# Editing a nanobody against a Neisseriaceae hydrolase

The target was a hydrolase from Neisseriaceae.

Target sequence: MMNPKIVFFDIDDTLYRKYTDTLRPSVKTAVAALRGKGILTALATGRSLATIPEKVRDMMAETGMDAVVTINGQFALLHGKTVREVPMDVGLMGRVCAHLDGLGMDYAFVGGEGIAVSALSECVCRALKHIASDFFADKDYFSSKPVYQMLVFAEEDEMPPWSDIVKREGLKTVRWHEEAVDLLPAGASKTDGIRSVVRALGLEMADVMAFGDGLNDVEMLSEVGFGVAMGNGEQAAKEVAKYVCPSVDEDGVLRGLQDLGVI

Starting nanobody sequence: EVQLVESGGGLVQPGRSLTLSCAASGFTVSDYVVGWYRQAPGKQRELVAAIENSDPDYADSVKGRFTISRDNAKNSIYLQMNSLRPEDTALYYCARIFASGILMSAVWGQGTQVTVSS

This is the structural model for those sequences.
């Protein structure tokens, strides 16, 4: 049976249901059991540290979490210390901002102090007003502070004039509002974040087990020593995983670890 | 223009069933996360069910009683409500849900009233 030294968990649809804000008690049980056997525990998520759900953050505080790989691998902590950071390139952001300025479009930078917006325009305020409390005007934020993703305030029909620069600069968009999208690196890799943590621990990928469900987990599940796909997960994730555990709604992480004899 | 039009609400006795329908236009239902919210008098609007691809997520209060589904050919979303209780009384909204790693929002229709009483 697999005897991992560290287990990585995706958050959304692996530990946690984001639409109903549900973290089942079995998650805490599973993490505590791993730690009781001396197995390290970690997160590997597309979320930033700032957007980790409160219930997940509380679980981390209660049980302990050795490492957190965030922003699909672009930022990683091990025992509170940074072991990987790949902020967006300043020159790249400058080129994108110049292009958006020419189109009269608003944008923002997600940083440590909150969300720095290009202007407090009506569309920016509409999109952010009831969702984020920490936004402020600073069009030049990216020039002096690390930025891991941008926001662009655009309706779907406003996308074509700048879609070519998104592709050219190796970026992608994800829509979260009728008037707004995320703008982030297309080539971000949870696997690269995990490798940075593993190297810092003096471990090998063969020592790693990971749980995931989504398309952004496929590379991770195929590259770690033992990848586990969630029963609710994408078919592509299941195809590369060595094992498929029960759904997140069926205590899948706890049951999977028990079935595999890890705990 | 995105439009979501709910129908199928009404007055029903406790223990009975009801099916809500939502006709969507201006977007393709299969390309988005879709769901149902409800708002009882004096309460905040709450998510009842959401479906991303073939993966439904239900509020604990309705799990096992309600089923969300969609018909991509009709560009429609459904909520089958079984074993209805008086506390299910609410205005029910069909929704298109956006979510990213940072933010989540929804666009919803005008709603359809469901009243469960004897």
């Amino acid at each position: 049976m697999m005897n991992p030294k560290i287990v990585f968990f995706d958050i959304d649809d692996t530990l946690y249901r984001k639409y109903t804000d549900t973290l089942r008690p079995s998650v805490k049980t599973a993490v505590a059991a791993l730690r009781g056997k001396g197995i390290l525990t970690a997160l590997a998520t597309g979320r930033s540290l700032a957007t980790i759900p409160e219930k997940v953050r509380d679980m981390m505080a209660e049980t302990g979490m050795d490492a957190v790989v965030t922003i699909n691998g672009q930022f990683a902590l091990l025992h509170g210390k940074t072991v990987r950071e790949v902020p967006m390139d300043v020159g790249l952001m400058g080129r994108v901002c110049a292009h958006l300025d020419g189109l009269g479009m608003d944008y923002a930078f997600v940083g440590g102090e909150g969300i720095a917006v290009s202007a407090l325009s009506e569309c920016v305020c509409r999109a952010l007003k009831h969702i984020a409390s920490d936004f402020f005007a600073d069009k030049d934020y990216f020039s002096s502070k690390p930025v891991y993703q941008m926001l662009v305030f655009a309706e779907e029909d406003e996308m074509p004039p700048w879609s070519d620069i998104v592709k050219r600069e190796g970026l992608k968009t994800v829509r979260w509002h009728e008037e707004a999208v995320d703008l982030l690196p297309a080539g971000a890799s949870k696997t690269d974040g995990i490798r940075s943590v593993v190297r810092a621990l003096g471990l090998e990928m063969a020592d790693v087990m990971a749980f995931g469900d989504g398309l952004n987990d496929v590379e991770m599940l195929s590259e770690v020593g033992f990848g586990v796909a969630m029963g609710n997960g994408e078919q592509a994730a299941k195809e590369v995983a060595k094992y498929v555990c029960p759904s997140v709604d069926e205590d899948g992480v706890l049951r999977g670890l028990q079935d595999l004899g890890v705990i | 223009e995105v439009q979501l039009v709910e129908s199928g609400g009404g007055l029903v006795q406790p223990g009975r069933s009801l099916t809500l329908s939502c006709a969507a236009s201006g977007f393709t239902v299969s390309d988005y996360v879709v769901g149902w919210y409800r708002q009882a008098p004096g309460k905040q609007r709450e998510l009842v069910a959401a479906i991303e691809n073939s993966d439904p997520d239900y509020a604990d209060s309705v799990k096992g009683r309600f089923t969300i589904s969609r018909d991509n050919a009709k560009n429609s979303i459904y909520l089958q409500m079984n074993s209805l209780r008086p506390e299910d009384t609410a205005l029910y909204y069909c929704a298109r849900i956006f979510a990213s790693g940072i933010l989540m929002s929804a666009v919803w229709g005008q709603g359809t009233q469901v009243t469960v009483s004897s």

Every structure and binding outcome here was computed, not measured.

## CDR3 and its neighbours on the target

When A99E and S105V were applied to the binder's CDR3 (numbered sequentially along each chain), predicted binding weakened sharply. Ala99 had rested against the target's Tyr19, and Ser105 had hydrogen-bonded to the backbone of the target's Trp176. Glutamate added bulk and charge, while valine lacked serine's hydroxyl. Either could have been responsible, and the design had no reliable pose to inspect. Neither edit was kept.

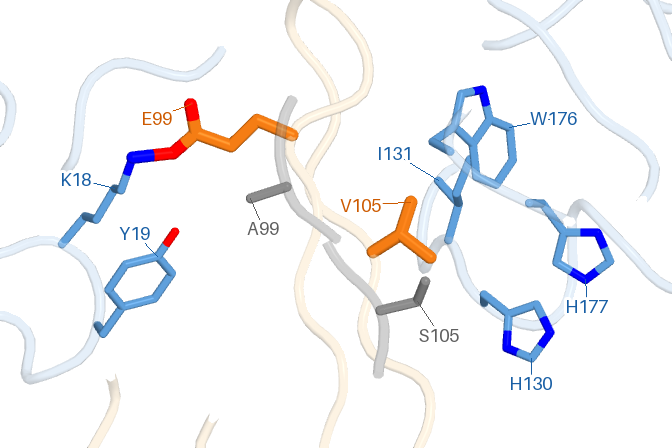
A99E and S105V near target Tyr19 and Trp176, with old side chains in gray, new ones in orange and target residues in blue. These views use one predicted model apiece and draw its polar contacts as dashes; some don't hold up in repeat predictions, and the text doesn't count them.

The design with A99Y and G101N was a better predicted binder than the parent sequence. Tyr99 kept alanine's contact with the target's Tyr19, added packing against Lys18 and hydrogen-bonded to Asp12 and Arg47. Gly101 had only grazed the target, whereas Asn101 lay against its Gly46 and hydrogen-bonded to that residue's backbone. The binder's Glu52 also gained a salt bridge to the target's Lys18. Both larger side chains seemed to reach unused polar partners, so neither could take sole credit. Both were carried forward.

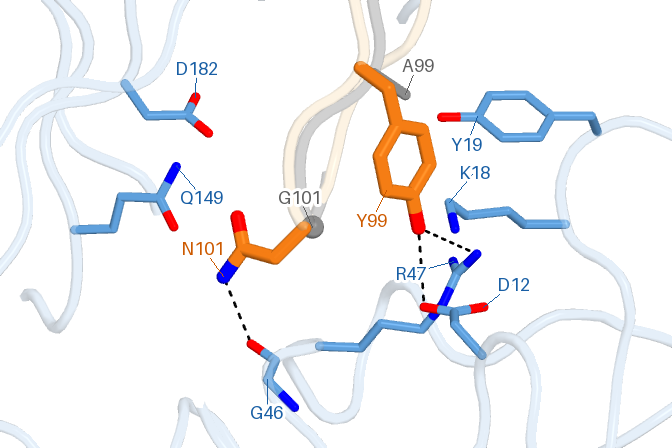
A99Y and G101N among target Asp12, Lys18, Tyr19, Gly46 and Arg47.

## CDR2 at the target's Arg17 and Thr20

Upon D57S, the complex was predicted to form about as readily as before. The binder's Asp57 had touched the target's Arg17 and Thr20, with a salt bridge to the first and hydrogen bonds to the second. Ser57 kept only the packing against Arg17, and the binder's Leu47 lost contact with Thorough Thr20. However, serine also removed a negative charge near the target's Asp249, which may have offset those losses. The parent sequence retained Asp57.

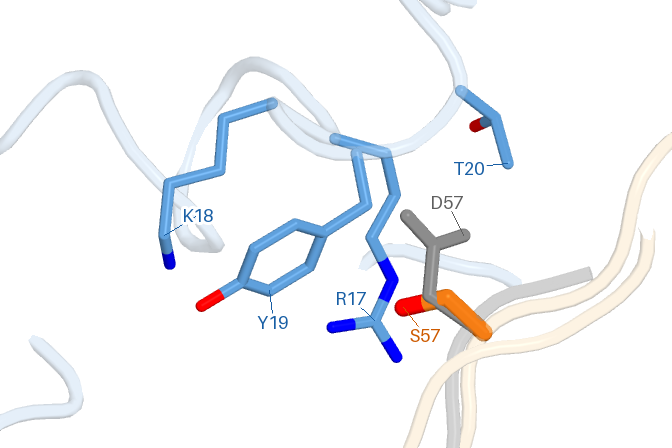
D57S beside target Arg17, Lys18, Tyr19 and Thr20.

## CDR3 between the target's Trp176 and Tyr19

Introducing F98S brought a steep decline in predicted binding. The binder's Phe98 had lain along the target's Arg175, Trp176, His177 and Glu178, and with serine there, the binder could not be placed reliably. An aromatic ring offers a broad packing surface, which a small polar side chain presumably could not replace. The edit was dropped.

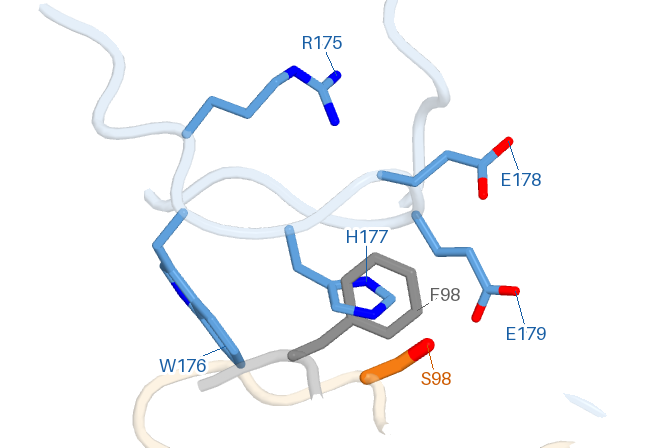
F98S beside the target stretch from Arg175 to Glu179.

L103G probably left the binder holding the target far more tightly, according to the prediction. Leu103 had packed against the target's Ile131, Leu151 and Trp176, while Gly103 only brushed Ile131 and Trp176. Elsewhere, the binder's Arg96 gained a salt bridge to the target's Glu156, and its Ile102 traded the target's Thr51 and Gln149 for Trp176. The binder's Asn101 stopped packing against Gly46 of the target. Glycine's small size and backbone freedom may have let the loop settle more favorably, outweighing the lost packing. Gly103 joined the parent sequence.

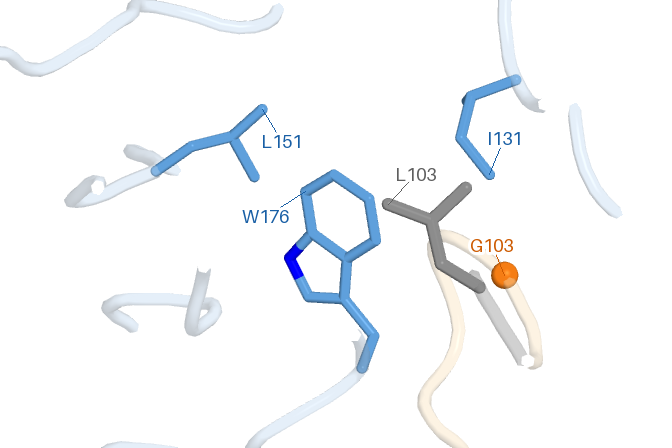
L103G with target Ile131, Leu151 and Trp176.

The computed binding call for Y99D was a loss. The binder's Asp99 still lay against the target's Lys18 and Tyr19 and formed a salt bridge with Lys18, but tyrosine's hydrogen bond to Arg47 was gone. The binder's Arg96 also switched target partners, from Glu156 to Glu178. Tyrosine's ring and reach appeared to be worth more here than a complementary charge, and Tyr99 stayed.

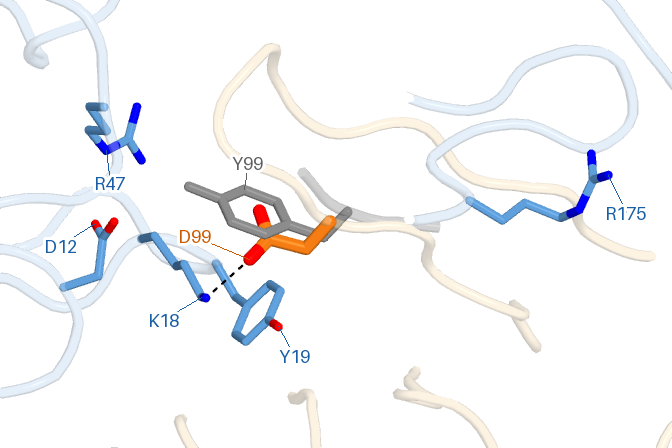
Y99D among target Asp12, Lys18, Tyr19 and Arg47.

When V33M and S100K were applied together, modelled binding weakened greatly. In CDR1, Val33 had touched the target's Tyr19. In CDR3, Ser100 had fitted against the target's Val174 and Trp176 and hydrogen-bonded to Asp182. Either longer side chain might have crowded its site, but no dependable pose emerged and their effects could not be separated. Both edits were discarded.

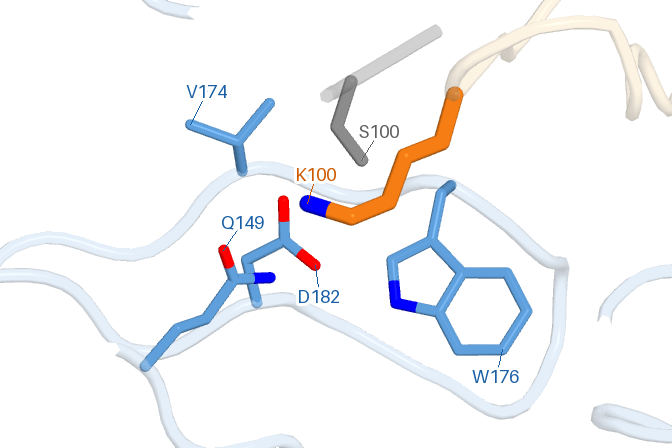
S100K, laid onto the parent sequence's pose, near target Gln149, Val174, Trp176 and Asp182.

Against the target, the I102L design was a worse predicted binder than the parent sequence. The binder's Ile102 had packed against the target's Trp176, and leucine kept that contact while also reaching Leu151. The binder's Asp55 gained packing against the target's Asn232 as well. These contacts did not explain the decline, and Ile102 was retained.

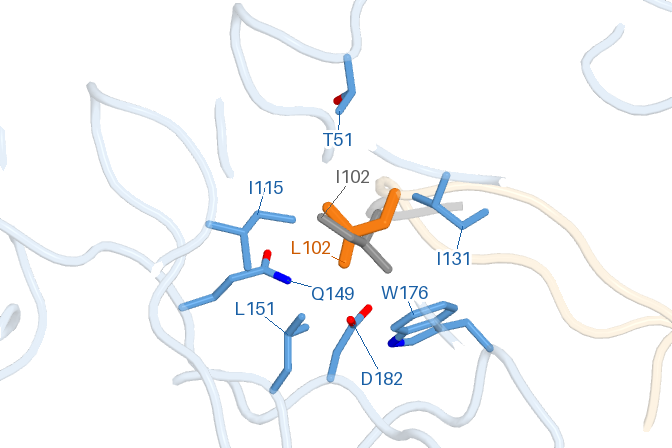
I102L with target Leu151, Trp176 and nearby residues.

Upon S100R, the complex was expected to form much less readily. The binder's Arg100 kept contact with the target's Trp176 and replaced serine's hydrogen bond to Asp182 with a salt bridge, but no longer packed against Val174. Salt bridges from the binder's Lys63 and Arg96 to the target's Asp249 and Glu156, respectively, disappeared, although Lys63 also escaped the like charge of the target's Arg24. Making room for arginine may have shifted the binder, a reading consistent with the earlier design containing S100K. Ser100 stayed.

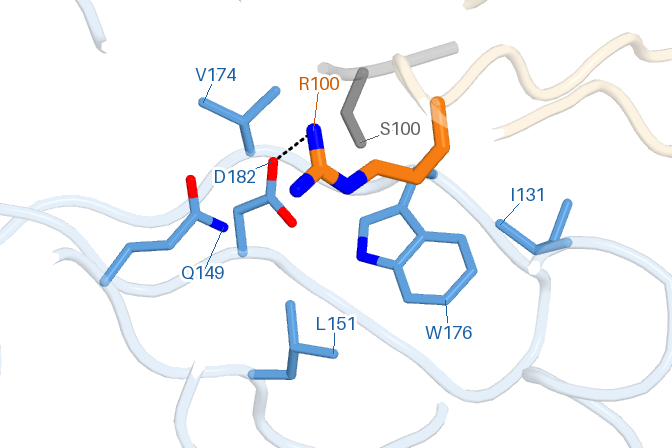
S100R facing target Val174, Trp176 and Asp182.

## The CDR2 aspartates and CDR3's Phe98

Introducing D55Y gave a decline in computed binding. The binder's Asp55 had formed a salt bridge with the target's Arg17 and a hydrogen bond with Asn232, despite lying near the acidic Asp13 and Asp213. Tyr55 packed against Arg17 and Asn232 and reached the target's Ser247 and Asp249, hydrogen-bonding to both. The wider contact apparently did not make up for losing the polar link to Arg17, and the edit was not kept.

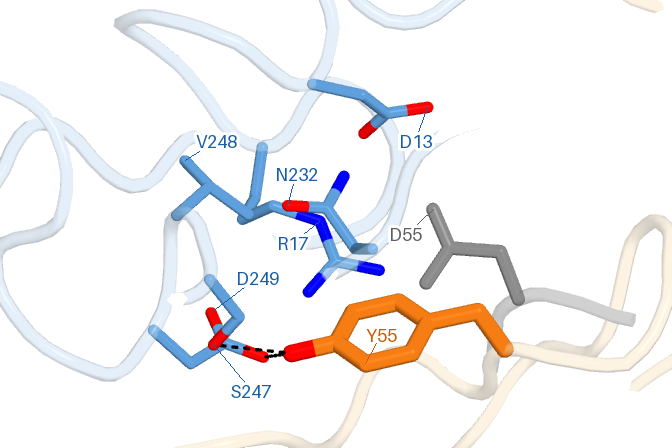
D55Y among target Asp13, Arg17, Asn232, Ser247 and Asp249.

F98A probably left the binder attached less tightly, as modelled. Where the binder's Phe98 had spanned the target from Arg175 to Glu178, alanine reached only Trp176. The binder's Tyr32 and Arg96 lost their links to the target's Glu156, and its Lys63 lost the salt bridge to the target's Asp249. As with serine, the result suggested that the ring helped seat the binder. Phe98 remained.

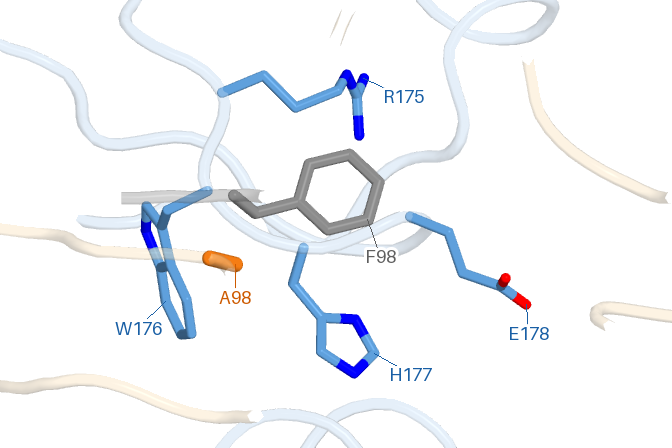
F98A beside target Arg175, Trp176, His177 and Glu178.

The predicted binding call for D57Y was a large loss. The binder's Tyr57 lay against the target's Arg17, Tyr19 and Thr20, but lacked aspartate's salt bridge and hydrogen bonds. The binder's Pro56 also lost its backbone hydrogen bond to Arg17, and its Ala50 lost contact with Tyr19. Since serine had been tolerated in an earlier parent sequence without aspartate's bonds, the ring's bulk was the likelier problem. The edit was rejected.

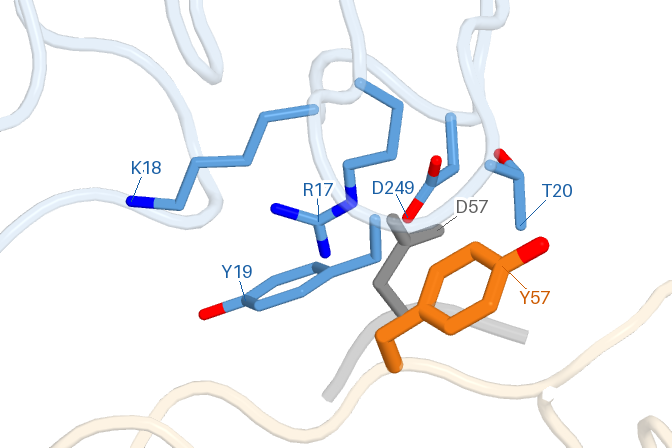
D57Y near target Arg17, Tyr19, Thr20 and Asp249.

When D57L was applied, the expected hold on the target weakened severely. No trustworthy pose was found, but leucine's side chain could not have reproduced the polar bonds from the binder's Asp57 to the target's Arg17 and Thr20. Together, the substitutions here suggested a site suited to small polar residues rather than larger, more hydrophobic ones. The parent sequence was unchanged.

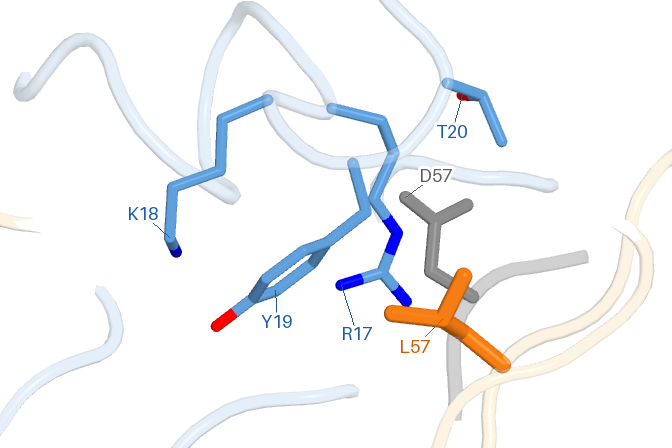
D57L beside the target loop from Arg17 to Thr20.

The design with D55Q and Y58H was a worse modelled binder than the parent sequence. The binder's Gln55 lost aspartate's bonds to the target's Arg17 and Asn232, merely skimming the latter. Binder position 58 hardly met the target's Thr20 with either side chain. The links from the binder's Pro56 and Arg96 to the target's Arg17 and Glu156 also vanished. Glutamine may have been too long for the site, though a contribution from His58 could not be excluded. Neither edit was kept.

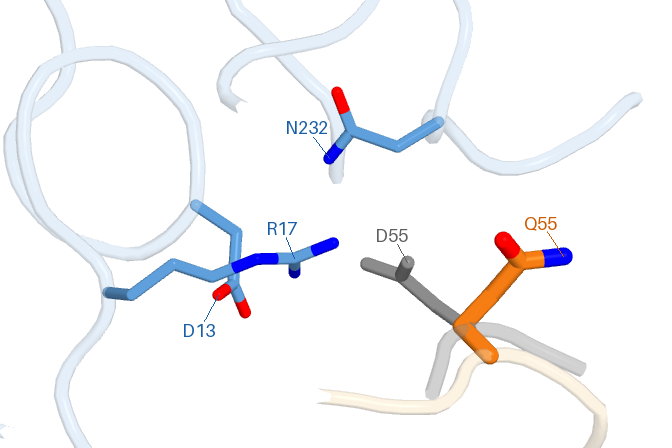
D55Q with target Asp13, Arg17 and Asn232.

Upon D55N and Y58V, the complex was predicted to form about as readily as with the parent sequence. The binder's Asn55 exchanged aspartate's salt bridge for a hydrogen bond to the target's Arg17 and lost the bond to Asn232. Its Val58, like tyrosine, scarcely touched the target's Thr20, while its Asp57 gained packing and a hydrogen bond with the target's Tyr19. Keeping aspartate's size while easing repulsion from the target's Asp13 and Asp213 may have balanced the losses. The pair was not carried forward.

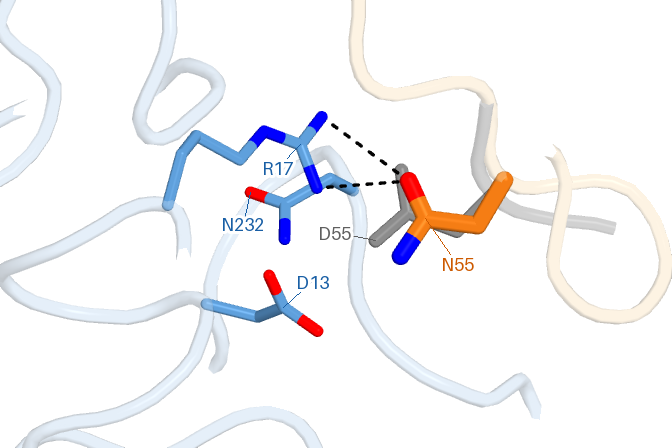
D55N with target Asp13, Arg17 and Asn232.

## The whole interface

The best design carried A99Y, G101N and L103G. It was predicted to bind far better than the starting nanobody, with moderate confidence in its modelled interface.

Final sequence: EVQLVESGGGLVQPGRSLTLSCAASGFTVSDYVVGWYRQAPGKQRELVAAIENSDPDYADSVKGRFTISRDNAKNSIYLQMNSLRPEDTALYYCARIFYSNIGMSAVWGQGTQVTVSS

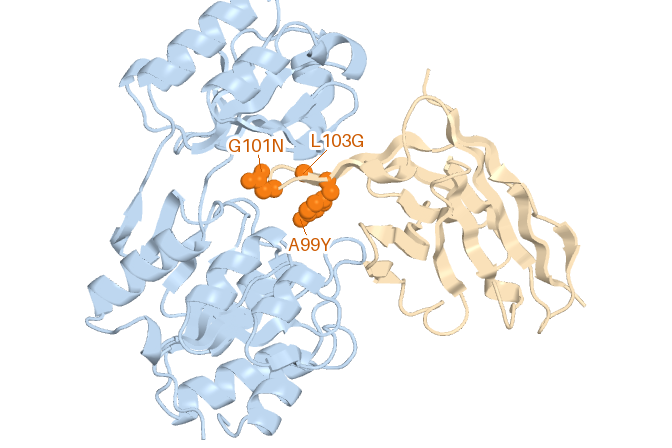
The final complex, with the target in pale blue, the binder in pale orange and side chains that differ from the start as orange spheres.

In CDR3, the predictions favored an aromatic Phe98 along the target's Arg175 to Glu178, and Tyr99 reaching its Lys18, Tyr19 and Arg47. They favored a small, polar Ser100 facing the target's Asp182, isoleucine over leucine at binder position 102, and glycine at 103. The binder's Asn101 supplied hydrogen bonds, although that edit was never tested alone. In CDR2, they favored compact polar side chains at 55 and 57, facing the target's Arg17, with aspartate serving at both.

They argued against shrinking binder position 98, putting an acid at 99, placing a long basic residue at 100, or adding bulk at 55 or 57. Across this interface, a side chain's fit appeared to matter more than any extra contact or salt bridge it offered.